# Editing a minibinder against an archaeal dehydratase

The starting design is a helical minibinder of 94 residues that lies against a mostly helical face of its target, a putative pterin-4-alpha-carbinolamine dehydratase from Archaea.

Target: MELLKDDEIAGKLRMIGPWEYDPEDKMLVRETSFKDFMEAVGFLNKLAELAEKLNHHPDMTVCEYSRVIVTTTTHDAGGVTDNDILLAQGFEKLLEEYG

Starting design: QSIVFILQALIVNLIMLPPGEQENISEATTDKIVNSIKRNYPVDELPKGASDKEVDKILEDFFEQYKGNEVIAAINKDPEFKKALREMLLKLLQ

Co-folded model of the target and the binder:
Amino acid sequence: MELLKDDEIAGKLRMIGPWEYDPEDKMLVRETSFKDFMEAVGFLNKLAELAEKLNHHPDMTVCEYSRVIVTTTTHDAGGVTDNDILLAQGFEKLLEEYG
Amino acid sequence: QSIVFILQALIVNLIMLPPGEQENISEATTDKIVNSIKRNYPVDELPKGASDKEVDKILEDFFEQYKGNEVIAAINKDPEFKKALREMLLKLLQ
């Protein structure tokens, strides 16, 4: 399990989509909104299923009624690893299909 | 480069397959995944005309590089997933 360097993270995020890297907290951040609270919670249930398959669990927040914020990092490594990248890729696939 | 990222994306698609499809991954399923990758990523930047041996070398290097990752290591040990991954990579690098 290897910590990714900032330039590796930047390169991978350019291909994933609207994920951002927070270098201060060393985590990946993704925000999106749904039409209502139940759609936001329903999406997070599907993301939780993915997190179980990856054995890698992000922080998930529903706020402002239907806004979802997801952050992911690898605490054991002290930053972003490929596990965070795999989660981010799965998030985008889920979101594309959830619509 | 991009090929490692594409392999990671392919693996995510494989693990997200319904359980019934994971036991016997059809060509129709791998075609759907390949088409999705082509739609979502700049695959034109990938090397083209790769031989079977070159694809095998790419996969060998990838699995060695990521041998410490539980999900990727599990793919390497599953013949059905590994066969599907190879087929999809070959289609993308043709």

The binder's first helix supplies much of the interface, running from F5, against target M15 and I16, through V12, on target L86 and Q89, to M16, against target L50 and L94. Helices 3, 4 and 5 and nearby loops add flanking contacts.

All structures and effects on binding here are computed predictions, not measurements. Each design edits the incumbent, the best binder so far, and edited positions are always the binder's.

## 1. M16->F

Problem: M16, in helix 1, rests against target L50, K93 and L94. Is M16->F a help, a hindrance, or neither for binding?

Solution: A large predicted hindrance. F16 keeps those neighbours and adds target G90, but the binder loses V12's contact with target L86 and both links to target E96. The rigid ring probably shifts the binder where flexible methionine fits.

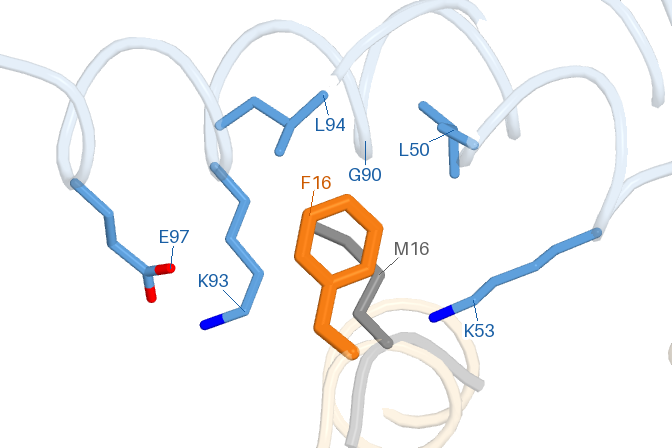
M16->F near target L50, G90, K93 and L94, with the old side chain gray, the new one orange and target residues blue. Only one of the repeated predictions is pictured each time, with dashes for its possible hydrogen bonds; a bond that most other predictions lack is treated as absent in the text.

## 2. Y66->G

Problem: Y66, in helix 4, leans on target D82. Does Y66->G gain or lose affinity?

Solution: Neither; predicted affinity is about the same, and a tie leaves the incumbent in place. Glycine makes no lasting contact, suggesting that the tyrosine contributes little.

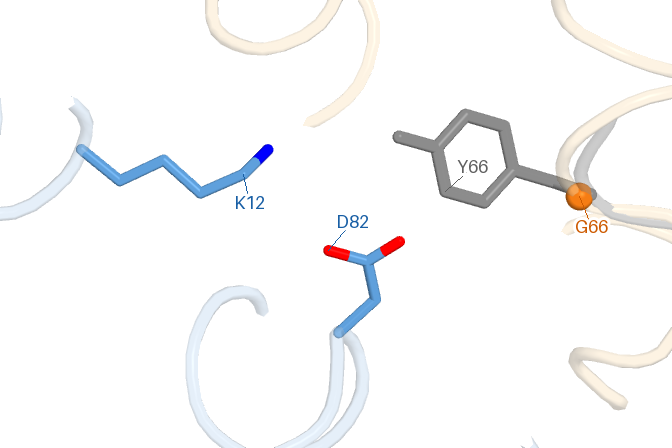
Y66->G near target K12 and D82.

## 3. Y66->N

Problem: Y66->N puts a small amide in place of that same ring on target D82. Should we expect it to keep, gain or lose binding?

Solution: It is expected to keep it. N66 only grazes target D82, again implying that this contact is dispensable.

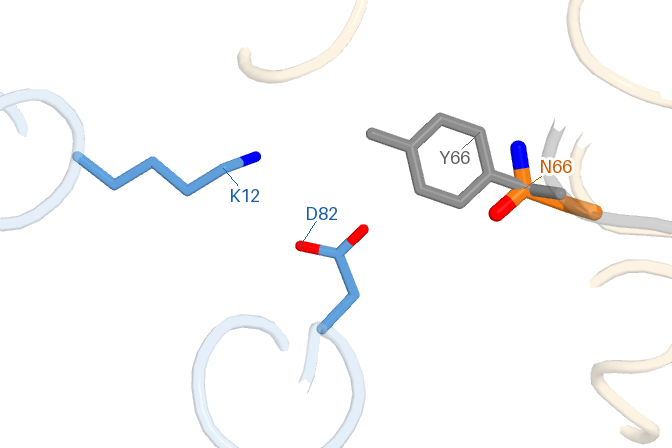
Y66->N beside target K12 and D82.

## 4. N69->T

Problem: N69, in a loop, hydrogen-bonds to target N83. What is your verdict on N69->T?

Solution: Neither help nor hindrance is predicted. T69 trades the bond for contact with target M1. Binder I15 reaches target L50, while binder R39 loses its salt bridge to target E96. These changes may cancel out.

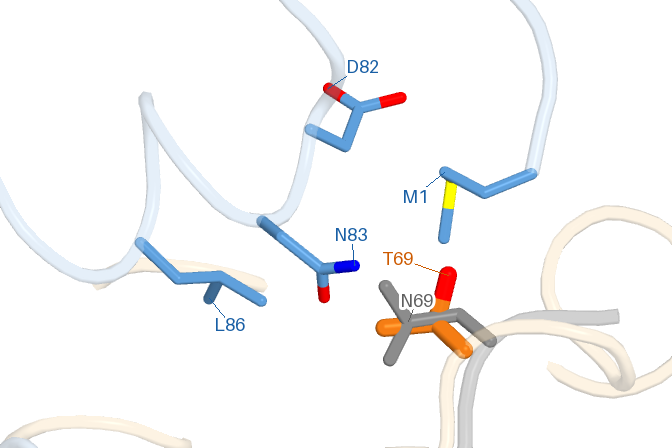
N69->T with target M1, D82, N83 and L86.

## 5. F5->D/T30->E

Problem: F5, in helix 1, lies against target K12, M15, I16 and Q89, with a backbone hydrogen bond to the last. T30, in helix 3, has no stable target contact. Does F5->D/T30->E gain or lose affinity?

Solution: Neither; computed affinity is roughly conserved. D5 retains the backbone bond and contact with target M15, and forms a salt bridge with target K12. Binder Y41 gains a hydrogen bond to target Q89, while E30 finds no partner. The new polar links may offset the lost ring, though neither edit is tested alone.

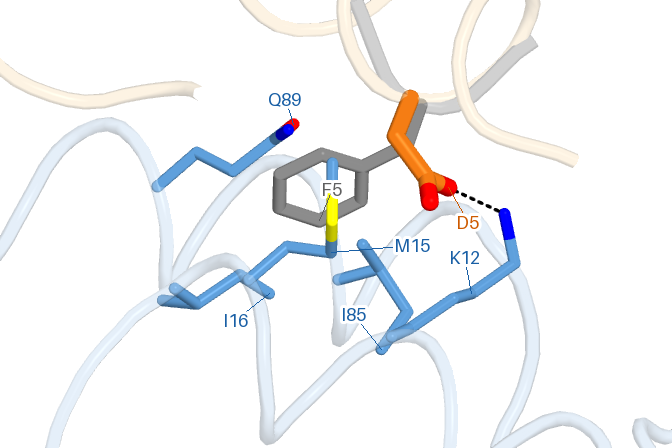
F5->D among target K12, M15, I16 and Q89.

## 6. E70->F

Problem: E70, in helix 5, hydrogen-bonds to target N55. Would you expect E70->F to keep, gain or lose binding?

Solution: It is predicted to keep it. F70 lies against target N55, and binder R39 and N40 let go of target E96. None of the lost polar links seems essential here.

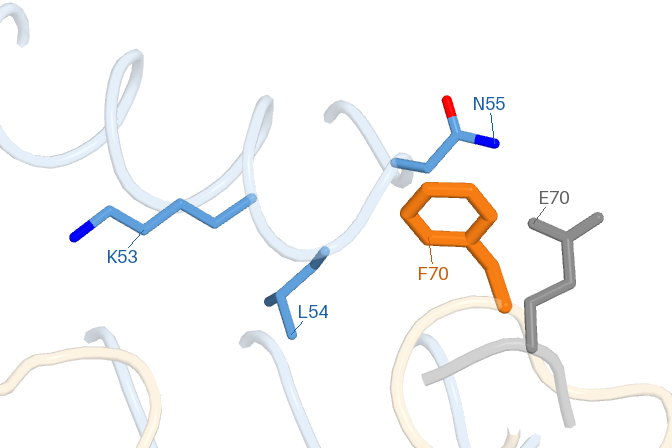
E70->F beside target K53, L54 and N55.

## 7. V71->W

Problem: V71, in helix 5, touches target L54. Does V71->W help binding, hinder it, or neither?

Solution: It is predicted to hinder it severely. The model yields no reliable placement, so new contacts cannot be read. Tryptophan may simply be too bulky here.

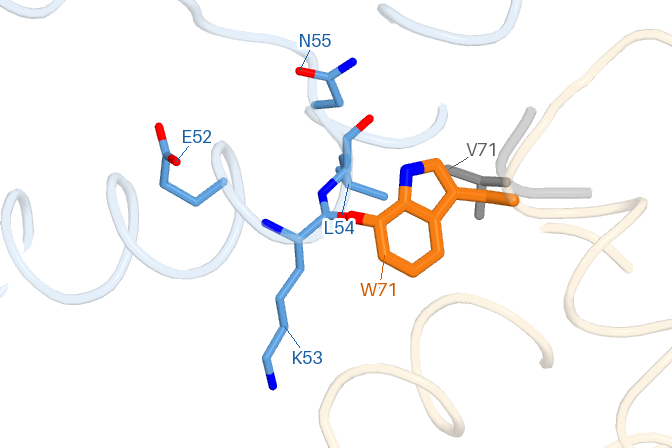
V71->W with target E52, K53, L54 and N55.

## 8. S2->E

Problem: S2, early in helix 1, just brushes target M15. Does S2->E raise or lower affinity?

Solution: Neither; modelled affinity holds. E2 is equally peripheral, which probably explains the tolerance, although binder Y41 slips off target M15.

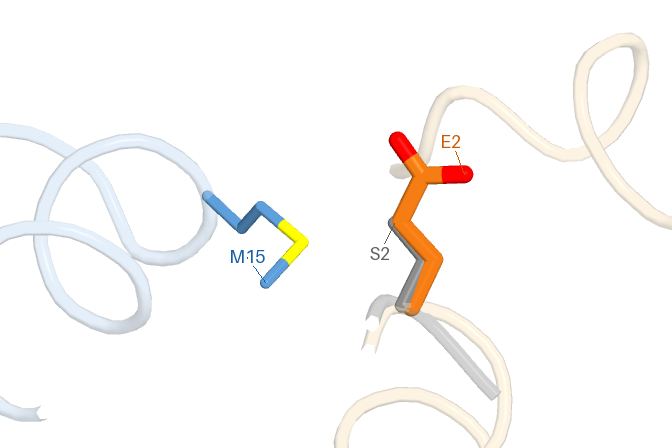
S2->E near target M15.

## 9. M16->V

Problem: M16->V shortens the side chain lying among target L50, K93 and L94. Is binding likely to be kept, gained or lost?

Solution: A loss is predicted. V16 only skims those residues and target K53. Elsewhere, contacts with target L50 and M1 appear, but binder Q8 and Y41 lose target K12 and M15, respectively. Valine seems too short and phenylalanine too rigid, so this site apparently needs both reach and flexibility.

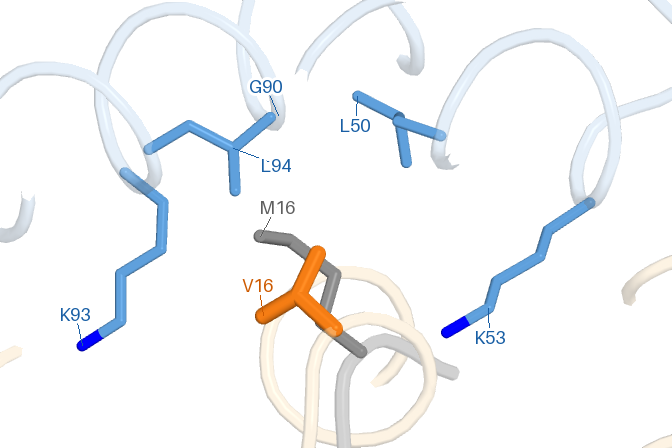
M16->V among target L50, K53, K93 and L94.

## 10. Q8->Y

Problem: Q8, in helix 1, hydrogen-bonds to target K12 and D82 and touches target L86. How do you judge Q8->Y: help, hindrance, or neither?

Solution: A computed hindrance. Y8 holds target D82 and L86 but loses the lysine. Binder Y66 leaves target D82, and binder Y41 switches from target M15 to Q89. The added ring may crowd its neighbours.

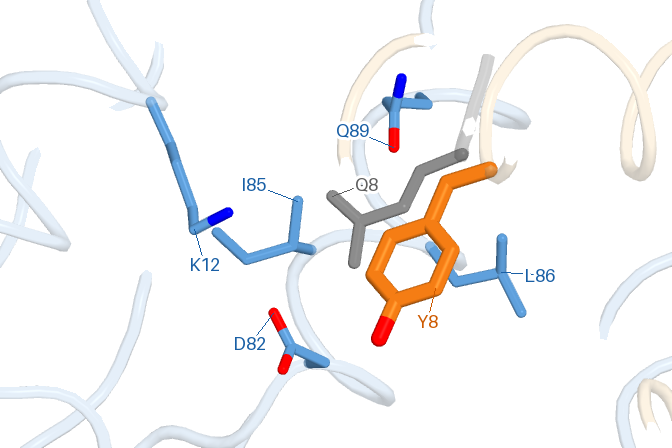
Q8->Y with target K12, D82, L86 and Q89.

## 11. F5->N/V71->F

Problem: F5 covers the patch around target M15 and I16, and V71 meets target L54. Does F5->N/V71->F gain or lose affinity?

Solution: It loses predicted affinity. N5 hydrogen-bonds to target K12 but no longer reaches target I16, while F71 touches target L54 and L86. The cause could be losing the ring at 5 without a compensating salt bridge, adding bulk at 71, or both.

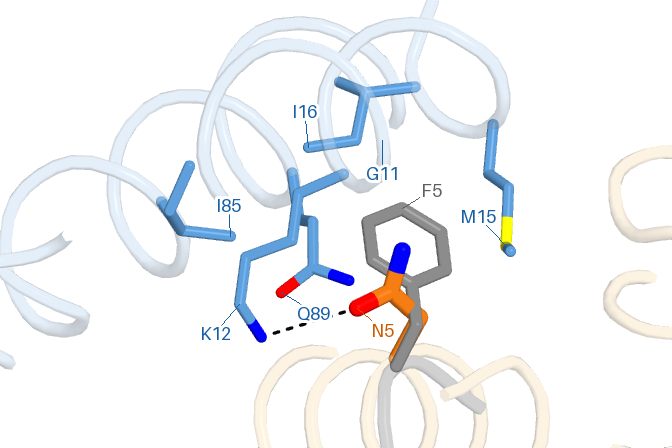
F5->N among target K12, M15, I16 and Q89.

## 12. N40->R

Problem: N40, in helix 3, hydrogen-bonds to target E96. Should N40->R keep, gain or lose binding?

Solution: It is expected to gain binding, and becomes the incumbent. R40 lies along target E92, forms a salt bridge with it and hydrogen-bonds to the backbone of target I16, although binder R39 loses its bridge to target E96. A long, positive side chain plausibly suits this acidic stretch.

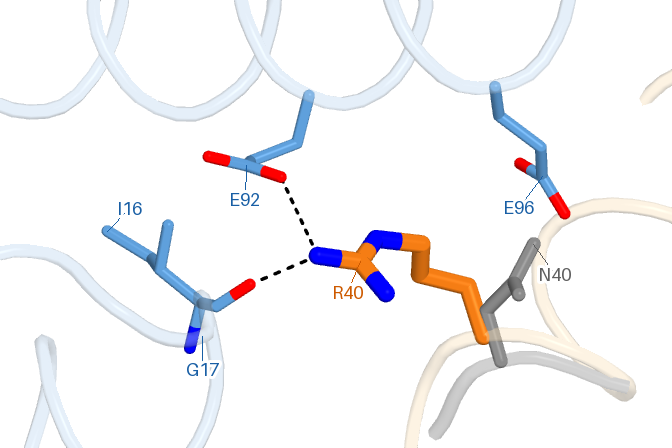
N40->R with target I16, G17, E92 and E96.

## 13. Y41->V

Problem: Y41, in the loop after helix 3, rests on target M15. Is Y41->V a help, a hindrance, or neither?

Solution: A hindrance, by prediction. V41 has no lasting contact, binder F5 loses its backbone bond to target Q89, and binder R40 no longer lies along target E92. Since design 8 tolerates losing the methionine contact, the tyrosine may matter more for supporting its neighbours.

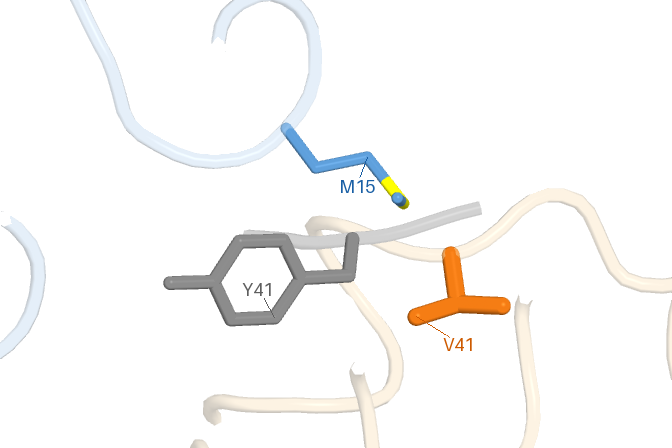
Y41->V near target M15, with the old binder laid onto the new pose.

## 14. I15->V/Y66->N

Problem: I15, in helix 1, touches target L54 and makes a backbone hydrogen bond to target K53. Y66 sits on target D82. Does I15->V/Y66->N gain or lose affinity against the incumbent?

Solution: Neither; predicted affinity changes little, and the edits are dropped. V15 rests on target K53, and N66 has no regular partner. Neither original side chain appears critical.

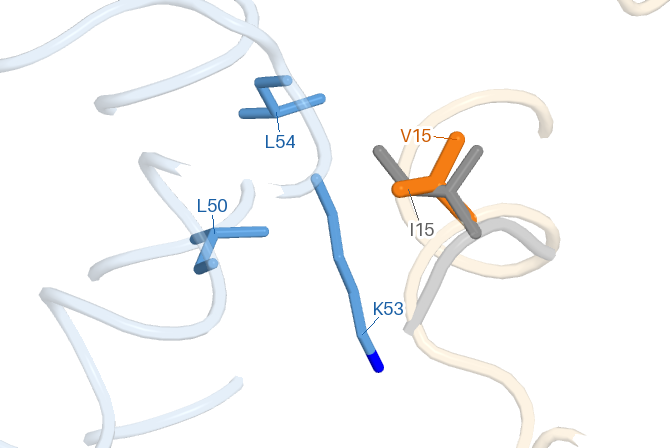
I15->V beside target L50, K53 and L54.

## 15. N13->E/V71->S

Problem: N13, in helix 1, touches and hydrogen-bonds to target K93, while V71 contacts target L54. Do you expect N13->E/V71->S to keep, gain or lose binding?

Solution: A gain is predicted, and both edits join R40 in the incumbent. E13 forms a salt bridge with target K93, despite the like charge of nearby target E97. S71 scarcely reaches target K53 and L54, and hydrogen bonds to target K53 and N55 disappear, while binder F5 and I6 pick up target I85 and M15, respectively. The charge pair is a plausible cause, but the two edits cannot be separated.

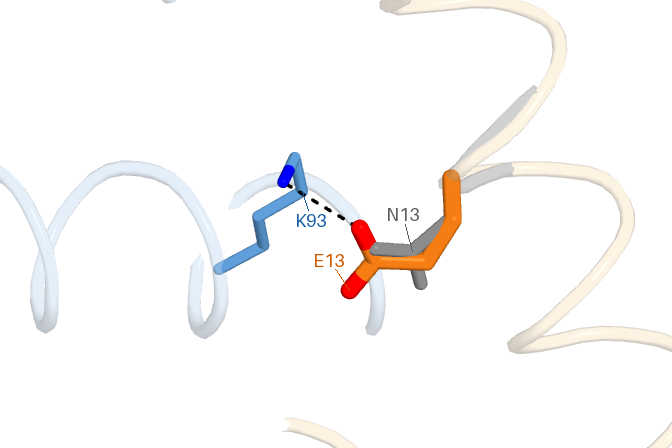
N13->E beside target K93.

## 16. Y66->W

Problem: In this incumbent, Y66 both touches and hydrogen-bonds to target D82. What is your verdict on Y66->W?

Solution: A predicted help, and it is carried forward. W66 spreads across target M1, D82, N83 and L86. Binder Q8 trades its hydrogen bonds with target K12 and D82 for one with target Q89, and binder V12 reaches target G90. Shrinking residue 66 makes little difference, so the larger indole probably covers surface that tyrosine leaves unused.

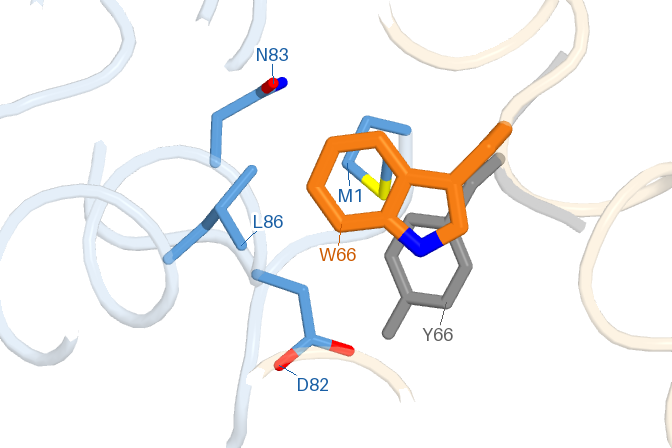
Y66->W with target M1, D82, N83 and L86, the old binder laid onto the new pose.

## 17. F5->S

Problem: F5 now contacts target K12, M15, I16, I85 and Q89. Does F5->S gain or lose affinity?

Solution: It loses a great deal of computed affinity. S5 retains only target M15 and the backbone bond to target Q89. Binder Q8 reverts to its earlier partners, and binder V12 loses target Q89. Serine probably leaves the patch uncovered without the charge pairing that aspartate offers, though design 5 has a different background.

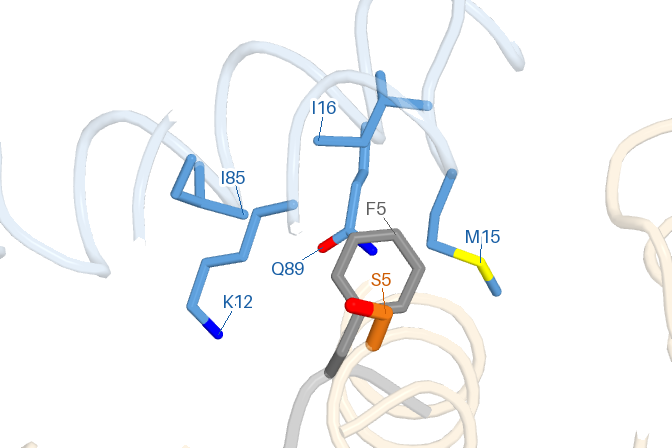
F5->S among target K12, M15, I16, I85 and Q89.

## 18. E13->D

Problem: E13 lies against target K93 in a salt bridge. Is E13->D expected to keep, gain or lose binding?

Solution: It is expected to keep it, so the incumbent stays. D13 makes the same contacts, suggesting that side-chain length matters little while the charge remains.

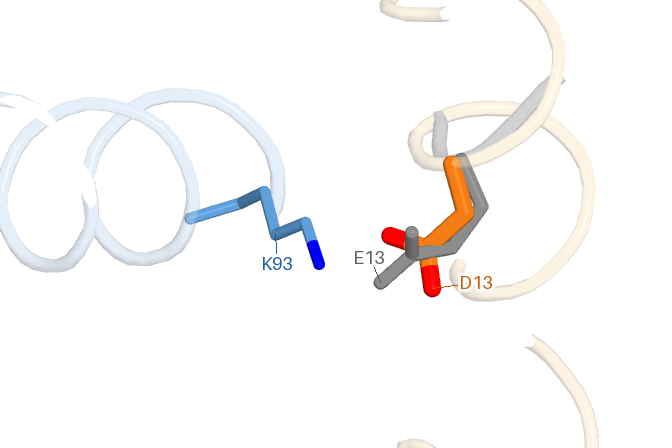
E13->D beside target K93.

## What this target wants

The best overall is design 16, which carries N13->E/N40->R/Y66->W/V71->S. Its interface is confidently modelled, and it is predicted to bind far better than the start.

Final design: QSIVFILQALIVELIMLPPGEQENISEATTDKIVNSIKRRYPVDELPKGASDKEVDKILEDFFEQWKGNESIAAINKDPEFKKALREMLLKLLQ

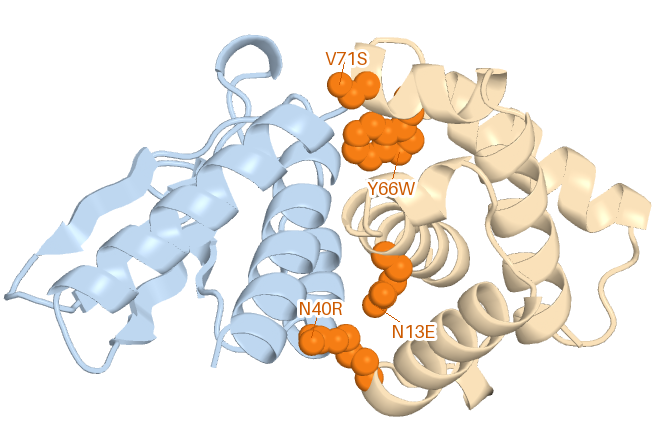
The final complex, with the target pale blue, the binder pale orange and side chains that differ from the start as orange spheres.

The predictions favor a first helix anchored by F5, on the patch around target M15, I16 and I85, and by long, flexible M16, among target L50, K93 and L94. Between them, binder Q8 and V12 cover target L86 and Q89.

Around this core, they favor arginine at binder position 40, facing the target's glutamates: it pairs with target E92 at first and with target E96 in the final model. They also favor tryptophan at 66 and keeping tyrosine at 41. Either acidic residue serves at 13, opposite target K93, although the predicted gain is seen only together with serine at 71. Binder positions 2, 15, 30, 69 and 70 tolerate the edits tried.

The predictions argue against serine at 5, tyrosine at 8, phenylalanine or valine at 16, valine at 41, and a bulky ring at 71, most clearly tryptophan.